Reading a nanobody interface on a DUF2283 protein

An arginine stands among the acidic and hydrophobic side chains on the strands of this site. The target is a DUF2283 domain-containing protein, possibly a single domain of it, and the binder is a nanobody. Every structure and binding verdict here comes from computation rather than experiment.

Target: MEKKMKFFFDKEGDILDISLGEPEEATSNEIGDDIIIRMNAENEIVGVTVLNFEKRFEKSKIEEDLPLYAKFSLIQS

Starting nanobody: EVQLVESGGGLVQAGGSLRLSCAASGRTFSILAMGWFRQAPGKERTFVARIMWKSGTTYYADSVKGRFTISRDNAKNTVYLQMNSLKPEDTAIYYCAALASDSTSSPSLYWGQGTQVTVSS

Folding the sequences together gives this model.
Amino acid sequence: MEKKMKFFFDKEGDILDISLGEPEEATSNEIGDDIIIRMNAENEIVGVTVLNFEKRFEKSKIEEDLPLYAKFSLIQS
Amino acid sequence: EVQLVESGGGLVQAGGSLRLSCAASGRTFSILAMGWFRQAPGKERTFVARIMWKSGTTYYADSVKGRFTISRDNAKNTVYLQMNSLKPEDTAIYYCAALASDSTSSPSLYWGQGTQVTVSS
């Protein structure tokens, strides 16, 4: 199921949130490394919250892995 | 809504100790993580410590590692910061923060009003 992606960054808390689709009931679970995923009743990922986000790029580090796979489609206008 | 109430701040001599507490309350919510930030006059608010609520995993800023210990009491929705070997540079307003959600939206970050910690030499 394709869902529109939104990003939100809380700079004071250093938190990046990625939301997929419209708000819906979901359960949040820690998956390690300061990452929390939200899953709906159909076990679809509907959000990802990354804590300590900017901190991960100190000391000239330029990339980080998320333990997720994704398939993207361009939203046609 | 989540409301956070800090306590335990005060004046202490260098080398001393203080214990901060922060209790979360409010309507239906799940706490995902809680932590502490601090802000010295004229400076940006900076990270001090965080505890992941389910696992109890802790994270500390380098400047406090080994001196501060974060802990929580899940039953009371309360996080604690034990501050030992305090230094004048630890002087700041300490803010409690909680990452919480009501199960239908993205988690939100909530802040307390802050409690002053002053370390005299």

Numbering runs sequentially along each chain, without an antibody scheme. Mutations are always in the binder, and each contact names the binder's residue first and its target partners after. Each candidate is made from the reference, the best design so far, which changes only when a candidate beats it.

Problem: Leu32 in CDR1 rests on the target's Ser28 and Ile36, Lys54 in CDR2 hydrogen-bonds through its backbone to Glu30, and Ser105 in CDR3 grazes Arg38. Which binds more strongly, L32Y/K54T/S105D or the reference?

Solution: The reference, by a wide predicted margin. The candidate has no reliable placement, leaving the cause open.

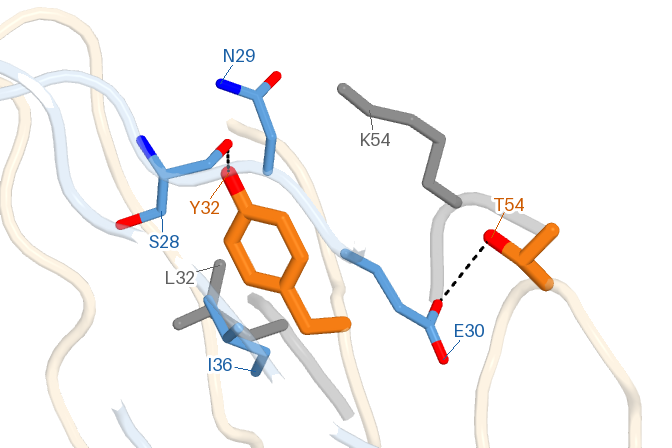
L32Y/K54T near Ser28, Glu30 and Ile36, with old side chains gray, new ones orange and target residues blue. Here and below, any dashes link polar atoms that lie close in one sampled model; the text follows the consensus of the predictions, so the two can differ.

Problem: Arg50 in CDR2 forms a salt bridge with Asp34, and both it and CDR3's Leu99 touch Leu51. If R50A/L99V were made, would binding suffer?

Solution: Yes, badly, in the prediction, and the binding mode is uncertain. Shortening both side chains may leave the target's Leu51 poorly covered.

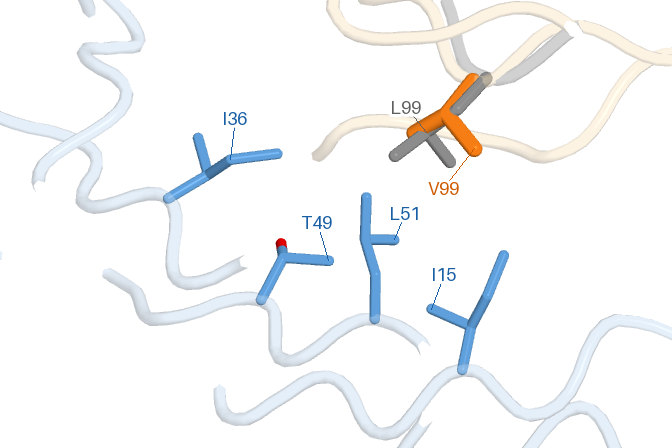
L99V among the target's Ile15, Ile36, Thr49 and Leu51.

Problem: Besides Arg50, take CDR2's Thr57, with no steady partner, and CDR3's Ser103, paired backbone to backbone with Ala26. Would you expect R50T/T57H/S103G to loosen the hold?

Solution: No, the modelled hold tightens, and this becomes the reference. Thr50 only brushes Asn52, but His57 hydrogen-bonds to Asp34, perhaps compensating for the lost salt bridge. Gly103 keeps its backbone bond, Met52 reaches Asp34, Tyr59 meets Lys55, and Ser105 bonds to Glu24's backbone.

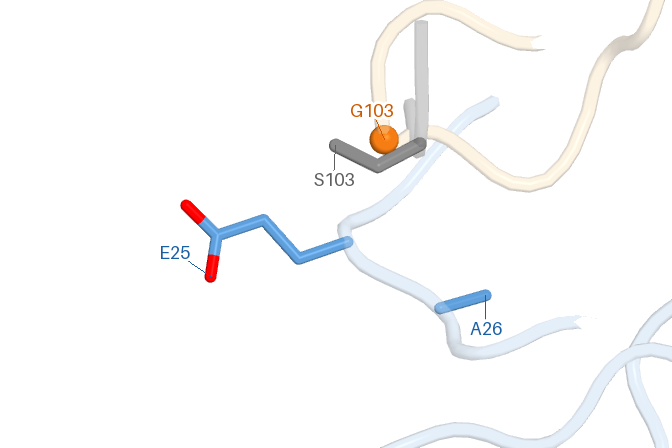
S103G beside the target's Glu25 and Ala26.

Problem: Gly103 pairs with Ala26, while Ser105 hydrogen-bonds to Glu24 and Arg38 and touches Val46. Is G103A/S105K an improvement?

Solution: No, it is a large predicted step backward, with no trustworthy complex. Lysine may be too bulky so near the target's backbone.

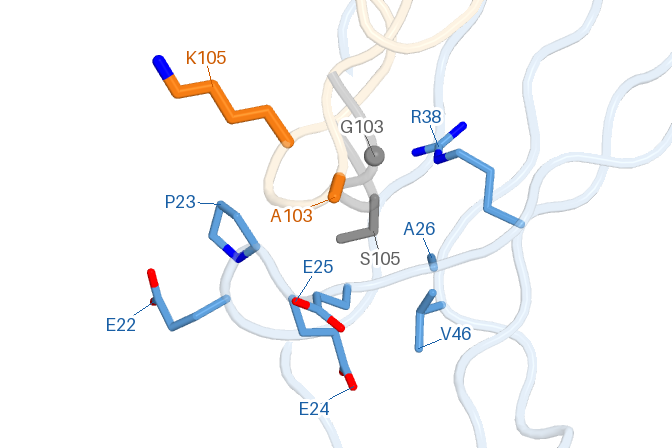
G103A/S105K laid onto the earlier design's pose, near the target's Glu24, Ala26 and Arg38.

Problem: In CDR2, Met52 spans Glu30, Asp34, Ile36 and Leu51, and Trp53's backbone bonds to Glu30. CDR3's Leu109 lies against Asp10 and Ile15. Would M52N/W53L/L109H help or hurt?

Solution: It is predicted to hurt greatly, and no clear arrangement emerges. Two hydrophobic contact residues turn polar, a plausible but unisolated cause.

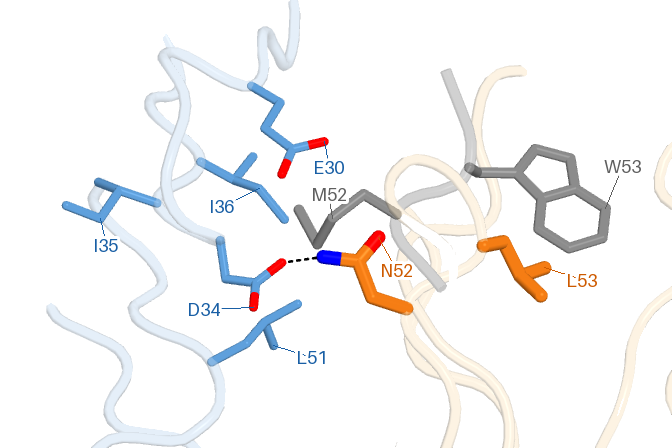
M52N/W53L near the target's Glu30, Asp34, Ile36 and Leu51.

Problem: Leu99 lightly touches Ile15, Ile36, Thr49 and Leu51, and Ser105 bonds to Glu24 and Arg38. How does L99F/S105P rank against the reference?

Solution: Far lower in predicted binding, with its placement in doubt. Proline lacks a backbone hydrogen to donate, and phenylalanine may crowd the hydrophobic patch.

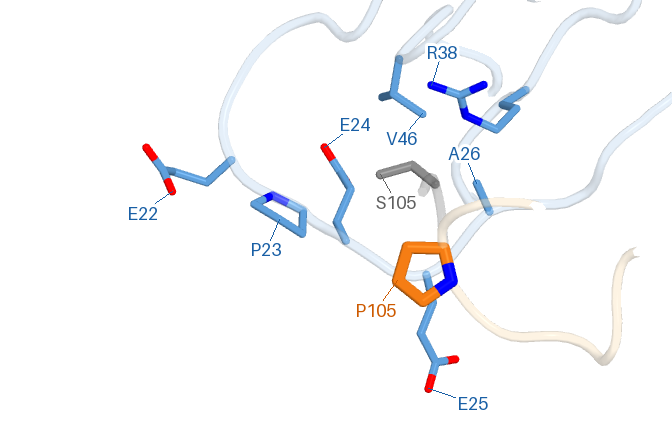
S105P near the target's Pro23, Glu24 and Arg38.

Problem: CDR3's Thr104 skims Glu24, Glu25 and Ala26, and Leu109 contacts Asp10 and Ile15. With T104S/L109T, would binding suffer?

Solution: Yes, computed binding drops sharply. Ser104 remains marginal, and Ser105 leans on Glu24. Thr109 hydrogen-bonds to Asp10 but leaves Ile15, suggesting that a polar bond is a poor substitute for leucine's fit.

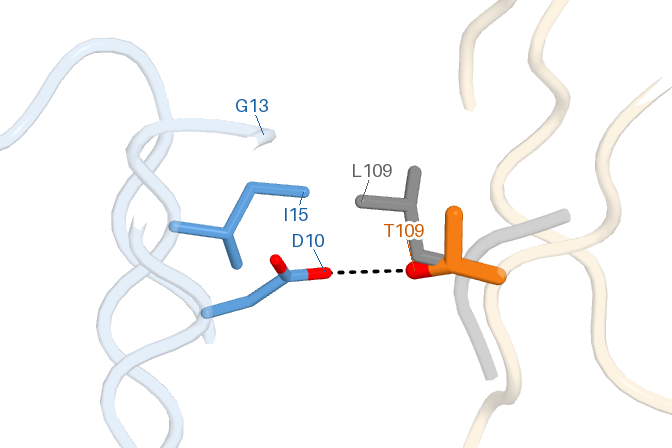
L109T beside the target's Asp10, Gly13 and Ile15.

Problem: Lys54 and Gly103 use their backbones to hold Glu30 and Ala26, and Leu109 covers Asp10 and Ile15. Would K54R/G103L/L109Q loosen the grip?

Solution: Yes, the predicted grip is far looser, and the geometry is unresolved. Losing Leu109 is again one possible cause.

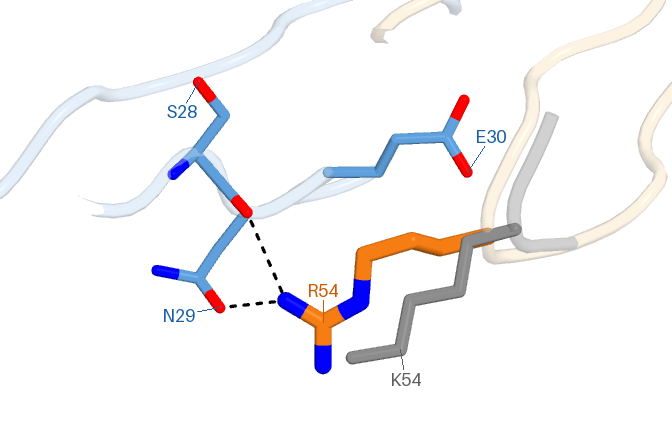
K54R near the target's Ser28, Asn29 and Glu30.

Problem: In CDR3, Thr104 skims Glu24 through Ala26, and Ser106 hardly reaches Pro23 and Arg38. Does T104F/S106K improve on the reference?

Solution: Yes, it is a predicted improvement and is carried forward. Phe104 lies against Glu24 and Glu25, and Lys106 reaches Phe8 and Asp17. Leu99 settles onto Ile15 and Leu51, while Ser105 leaves Val46. Larger side chains probably fill space that the small ones left empty.

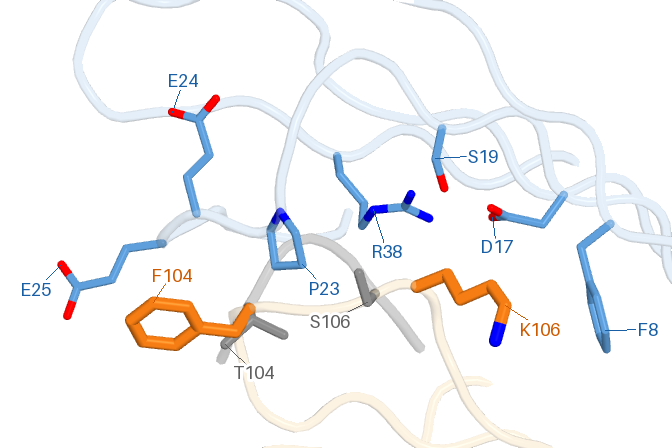
T104F/S106K with the target's Phe8, Asp17, Glu24 and Glu25.

Problem: CDR2's Tyr59 touches Asn52 and Lys55, Phe104 touches Glu24 and Glu25, and Ser105 now just grazes Pro23 and Arg38. Would Y59W/F104I/S105G help or hurt?

Solution: It helps in the model and becomes the reference. Trp59 adds Arg56, Ile104 adds Pro23, and Gly105 makes backbone hydrogen bonds with Glu24 and Arg38, although Pro107 leaves Arg38. The broader ring and a closer-fitting loop may both contribute.

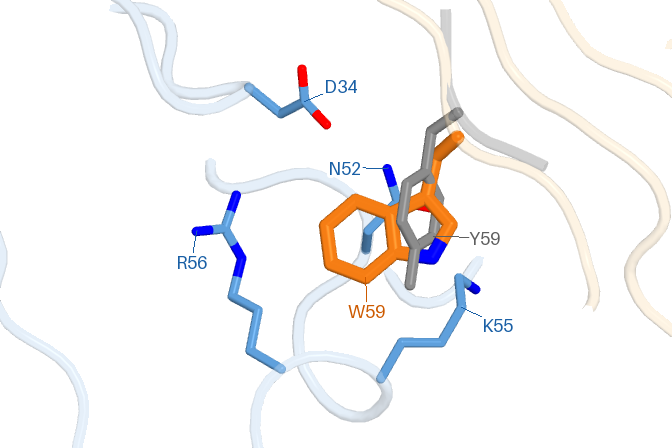
Y59W beside the target's Asn52, Lys55 and Arg56.

Problem: Met52 spans Glu30, Asp34, Ile36 and Leu51, and Gly105 bonds to Glu24 and Arg38. Which binds more strongly, M52Y/G105Y or the reference?

Solution: The reference is computed to be much stronger. Tyr52 hydrogen-bonds to Asp34 but gives up Ile36, and Tyr105 trades both backbone bonds for contact with Pro23. Thr50 and His57 also lose their bonds to Asn52 and Asp34. Despite gains elsewhere, the rings seem to disturb both loops' fit.

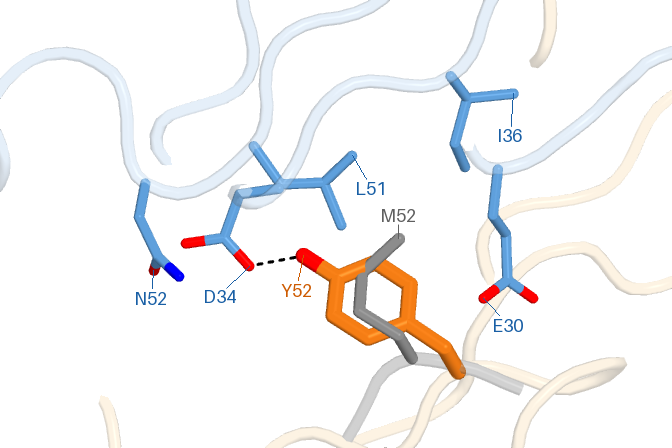
M52Y among the target's Glu30, Asp34, Ile36 and Leu51.

Problem: CDR1's Ala33 sits just within reach of Leu51, and CDR3's Pro107 rests on Thr49. Would binding suffer from A33S/P107V?

Solution: Yes, heavily, by prediction, and no dependable structure results. Proline's rigidity may help shape CDR3, though it is not tested alone.

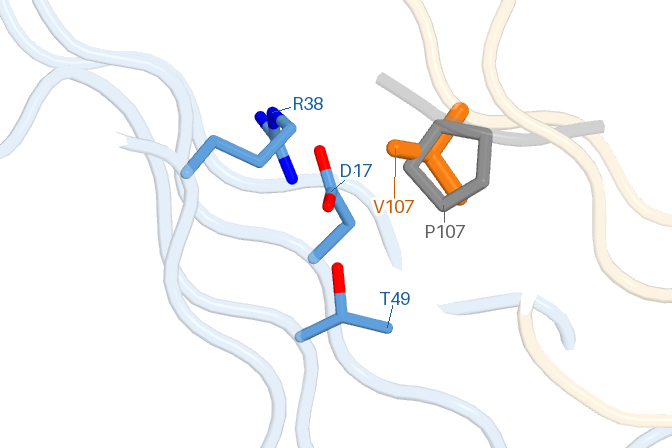
P107V near the target's Asp17, Arg38 and Thr49.

Problem: Gly103 pairs with Ala26, Gly105 bonds to Glu24 and Arg38, and Lys106 lies along Phe8 and Asp17. Would you expect G103Y/G105S/K106E to loosen the hold?

Solution: Yes, the modelled hold loosens. Tyr103 keeps the Ala26 bond, but Ser105 loses both of glycine's, and Ile104 leaves Glu25. Glu106 loses Phe8 and sets a negative charge beside Asp17, which is probably unfavorable.

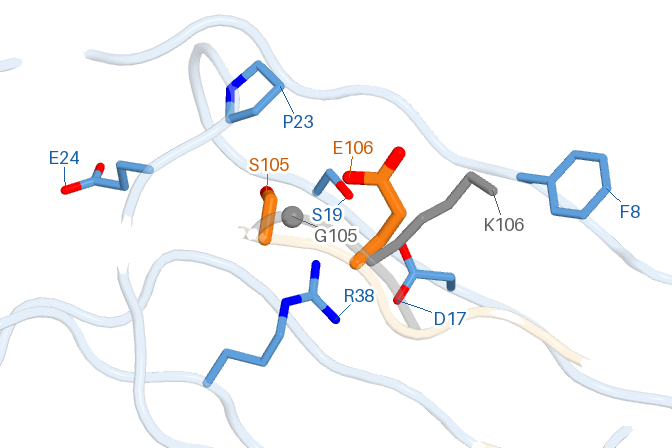
G105S/K106E near the target's Phe8, Asp17, Glu24 and Arg38.

Problem: Ala33 brushes Leu51, Pro107 meets Thr49, and Leu109 covers Ile15. Is A33M/P107A/L109F an improvement?

Solution: No, it is predicted to be far worse, with no convincing placement. All three new residues are hydrophobic, so shape or loop rigidity may matter as well.

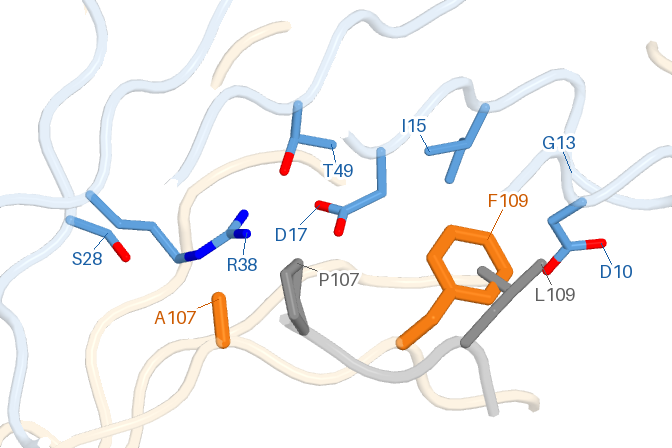
P107A/L109F near the target's Asp10, Ile15 and Thr49.

Problem: Gly103 holds Ala26, Lys106 touches Phe8 and Asp17, and Leu109 touches Ile15. Would G103L/K106I/L109R help or hurt?

Solution: It hurts predicted binding. Leu103 and Ile106 keep the old partners, Arg109 forms a salt bridge with Asp10, and framework Arg45 forms another with Glu12. These apparently fail to offset losing the Ile15 contact, Gly105's bond to Glu24 and Thr50's to Asn52.

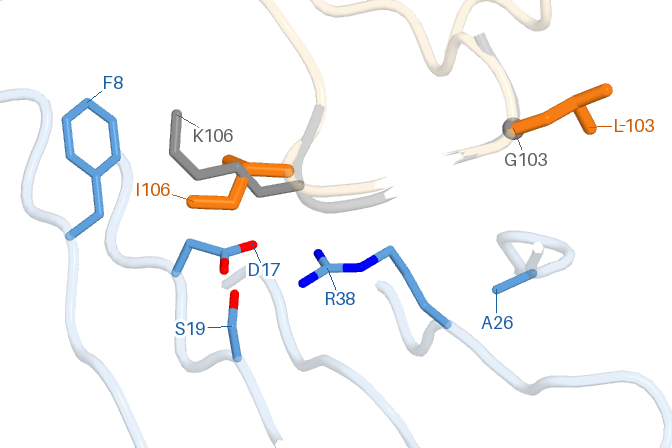
G103L/K106I near the target's Phe8, Asp17 and Ala26.

Problem: His57 hydrogen-bonds to Asp34, Gly103 to Ala26, and Gly105 to Glu24 and Arg38. Where does H57K/G103N/G105W rank?

Solution: Far below the reference in computed binding. Lys57 makes a salt bridge with Asp34 and Asn103 retains Ala26, but Trp105 touches Pro23 in place of the backbone bonds, and Pro107 shifts from Thr49 to Arg38. As with tyrosine, bulk at 105 likely displaces the loop.

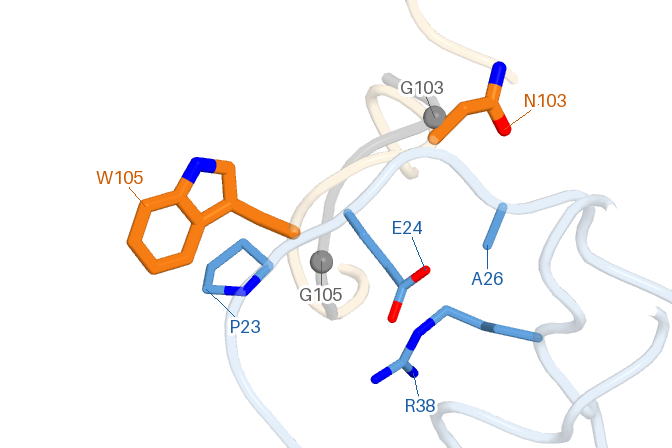
G103N/G105W near the target's Pro23, Glu24, Ala26 and Arg38.

Problem: Leu32 rests on Ser28 and Ile36, and CDR3's Ser101 grazes Ser28. If L32I/S101T were made, would binding suffer?

Solution: Yes, it is expected to weaken. Thr101 stays peripheral, while Ile32 keeps Ile36 but loses Ser28, hinting that leucine's shape bridges the two better.

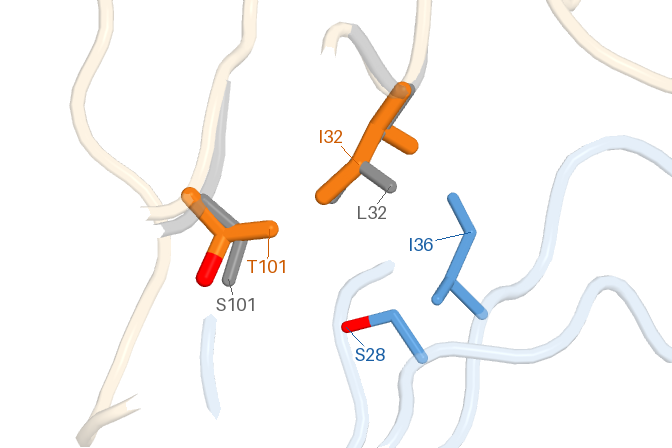
L32I/S101T beside the target's Ser28 and Ile36.

Problem: Leu99 sits against Ile15 and Leu51, and Gly103 pairs with Ala26. Would L99R/G103S loosen the grip?

Solution: Yes, greatly, in a prediction that cannot place the binder reliably. The starting design already has Ser103, so a charged Arg99 on hydrophobic surface is the likelier cause.

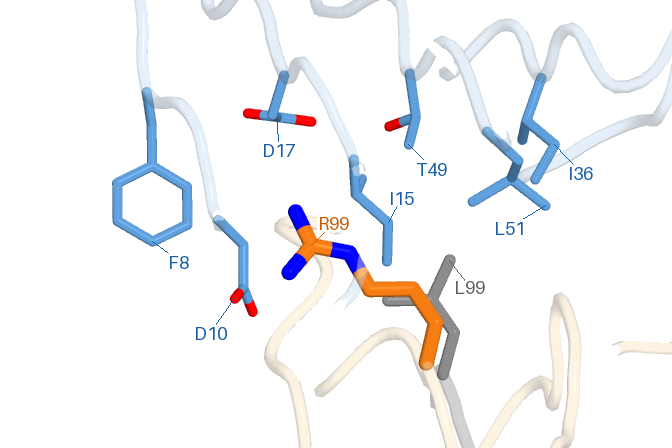
L99R among the target's Ile15, Ile36 and Leu51.

Problem: Leu99 contacts Ile15 and Leu51, Gly103 holds Ala26, and Ile104 runs along Pro23, Glu24 and Glu25. Is L99I/G103R/I104F an improvement?

Solution: No, it is a predicted step backward. Ile99 keeps both partners and Arg103 adds a salt bridge with Glu25, but Phe104 misses Pro23. Leu32 also leaves Ser28, and Thr50 loses its bond to Asn52. With gains and losses mixed, the contacts give no clear explanation.

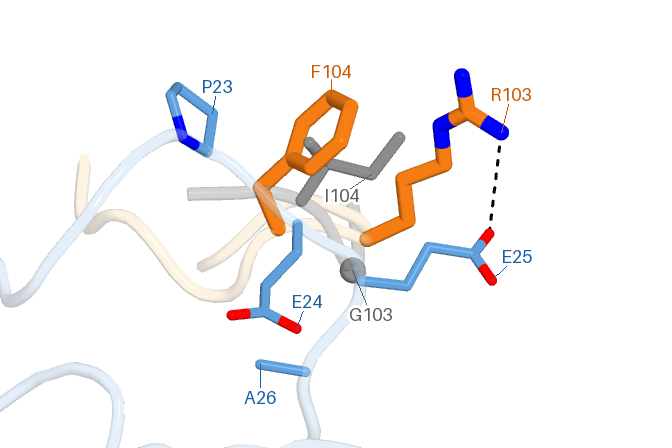
G103R/I104F beside the target's Pro23, Glu24, Glu25 and Ala26.

The best design overall carries R50T/T57H/Y59W/S103G/T104I/S105G/S106K. Its predicted binding is far better than the start's, and its interface is modelled with confidence.

Final nanobody: EVQLVESGGGLVQAGGSLRLSCAASGRTFSILAMGWFRQAPGKERTFVATIMWKSGHTWYADSVKGRFTISRDNAKNTVYLQMNSLKPEDTAIYYCAALASDGIGKPSLYWGQGTQVTVSS

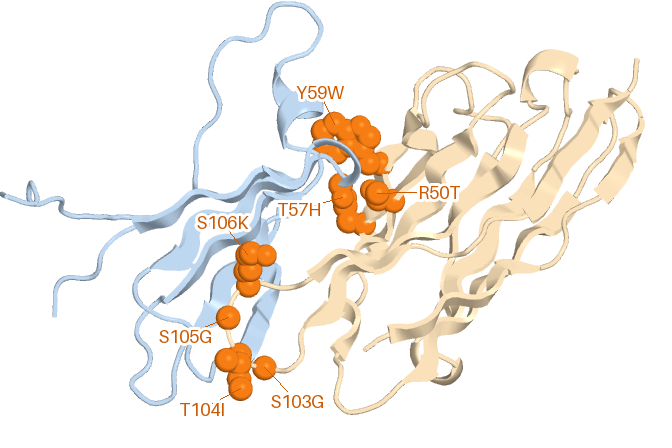
The final complex, with the target pale blue, the binder pale orange and side chains differing from the start as orange spheres.

What does this target want? Mutations always come in groups here, so preferences at single positions are inferences. The predictions favor flexible or leucine-shaped hydrophobic side chains over the target's Ile15, Ile36 and Leu51, supplied by the binder's Leu32, Met52, Leu99 and Leu109. In CDR2, they favor hydrogen bonds from Lys54's backbone and Ser55 to Glu30, from Thr50 to Asn52 and from His57 to Asp34, with a broad Trp59 against Lys55 and Arg56.

In CDR3, they favor Gly105, whose backbone bonds to Glu24 and Arg38, and Gly103, although its bond to Ala26 survives larger residues. Hydrophobic Ile104 follows the loop from Pro23 to Glu25, long Lys106 reaches Phe8 and Asp17, and rigid Pro107 rests on Thr49. The predictions disfavor bulk at binder position 105, an acid at 106, and polar or aromatic replacements for the hydrophobic anchors. New salt bridges do not rescue the candidates that lose packing or backbone bonds.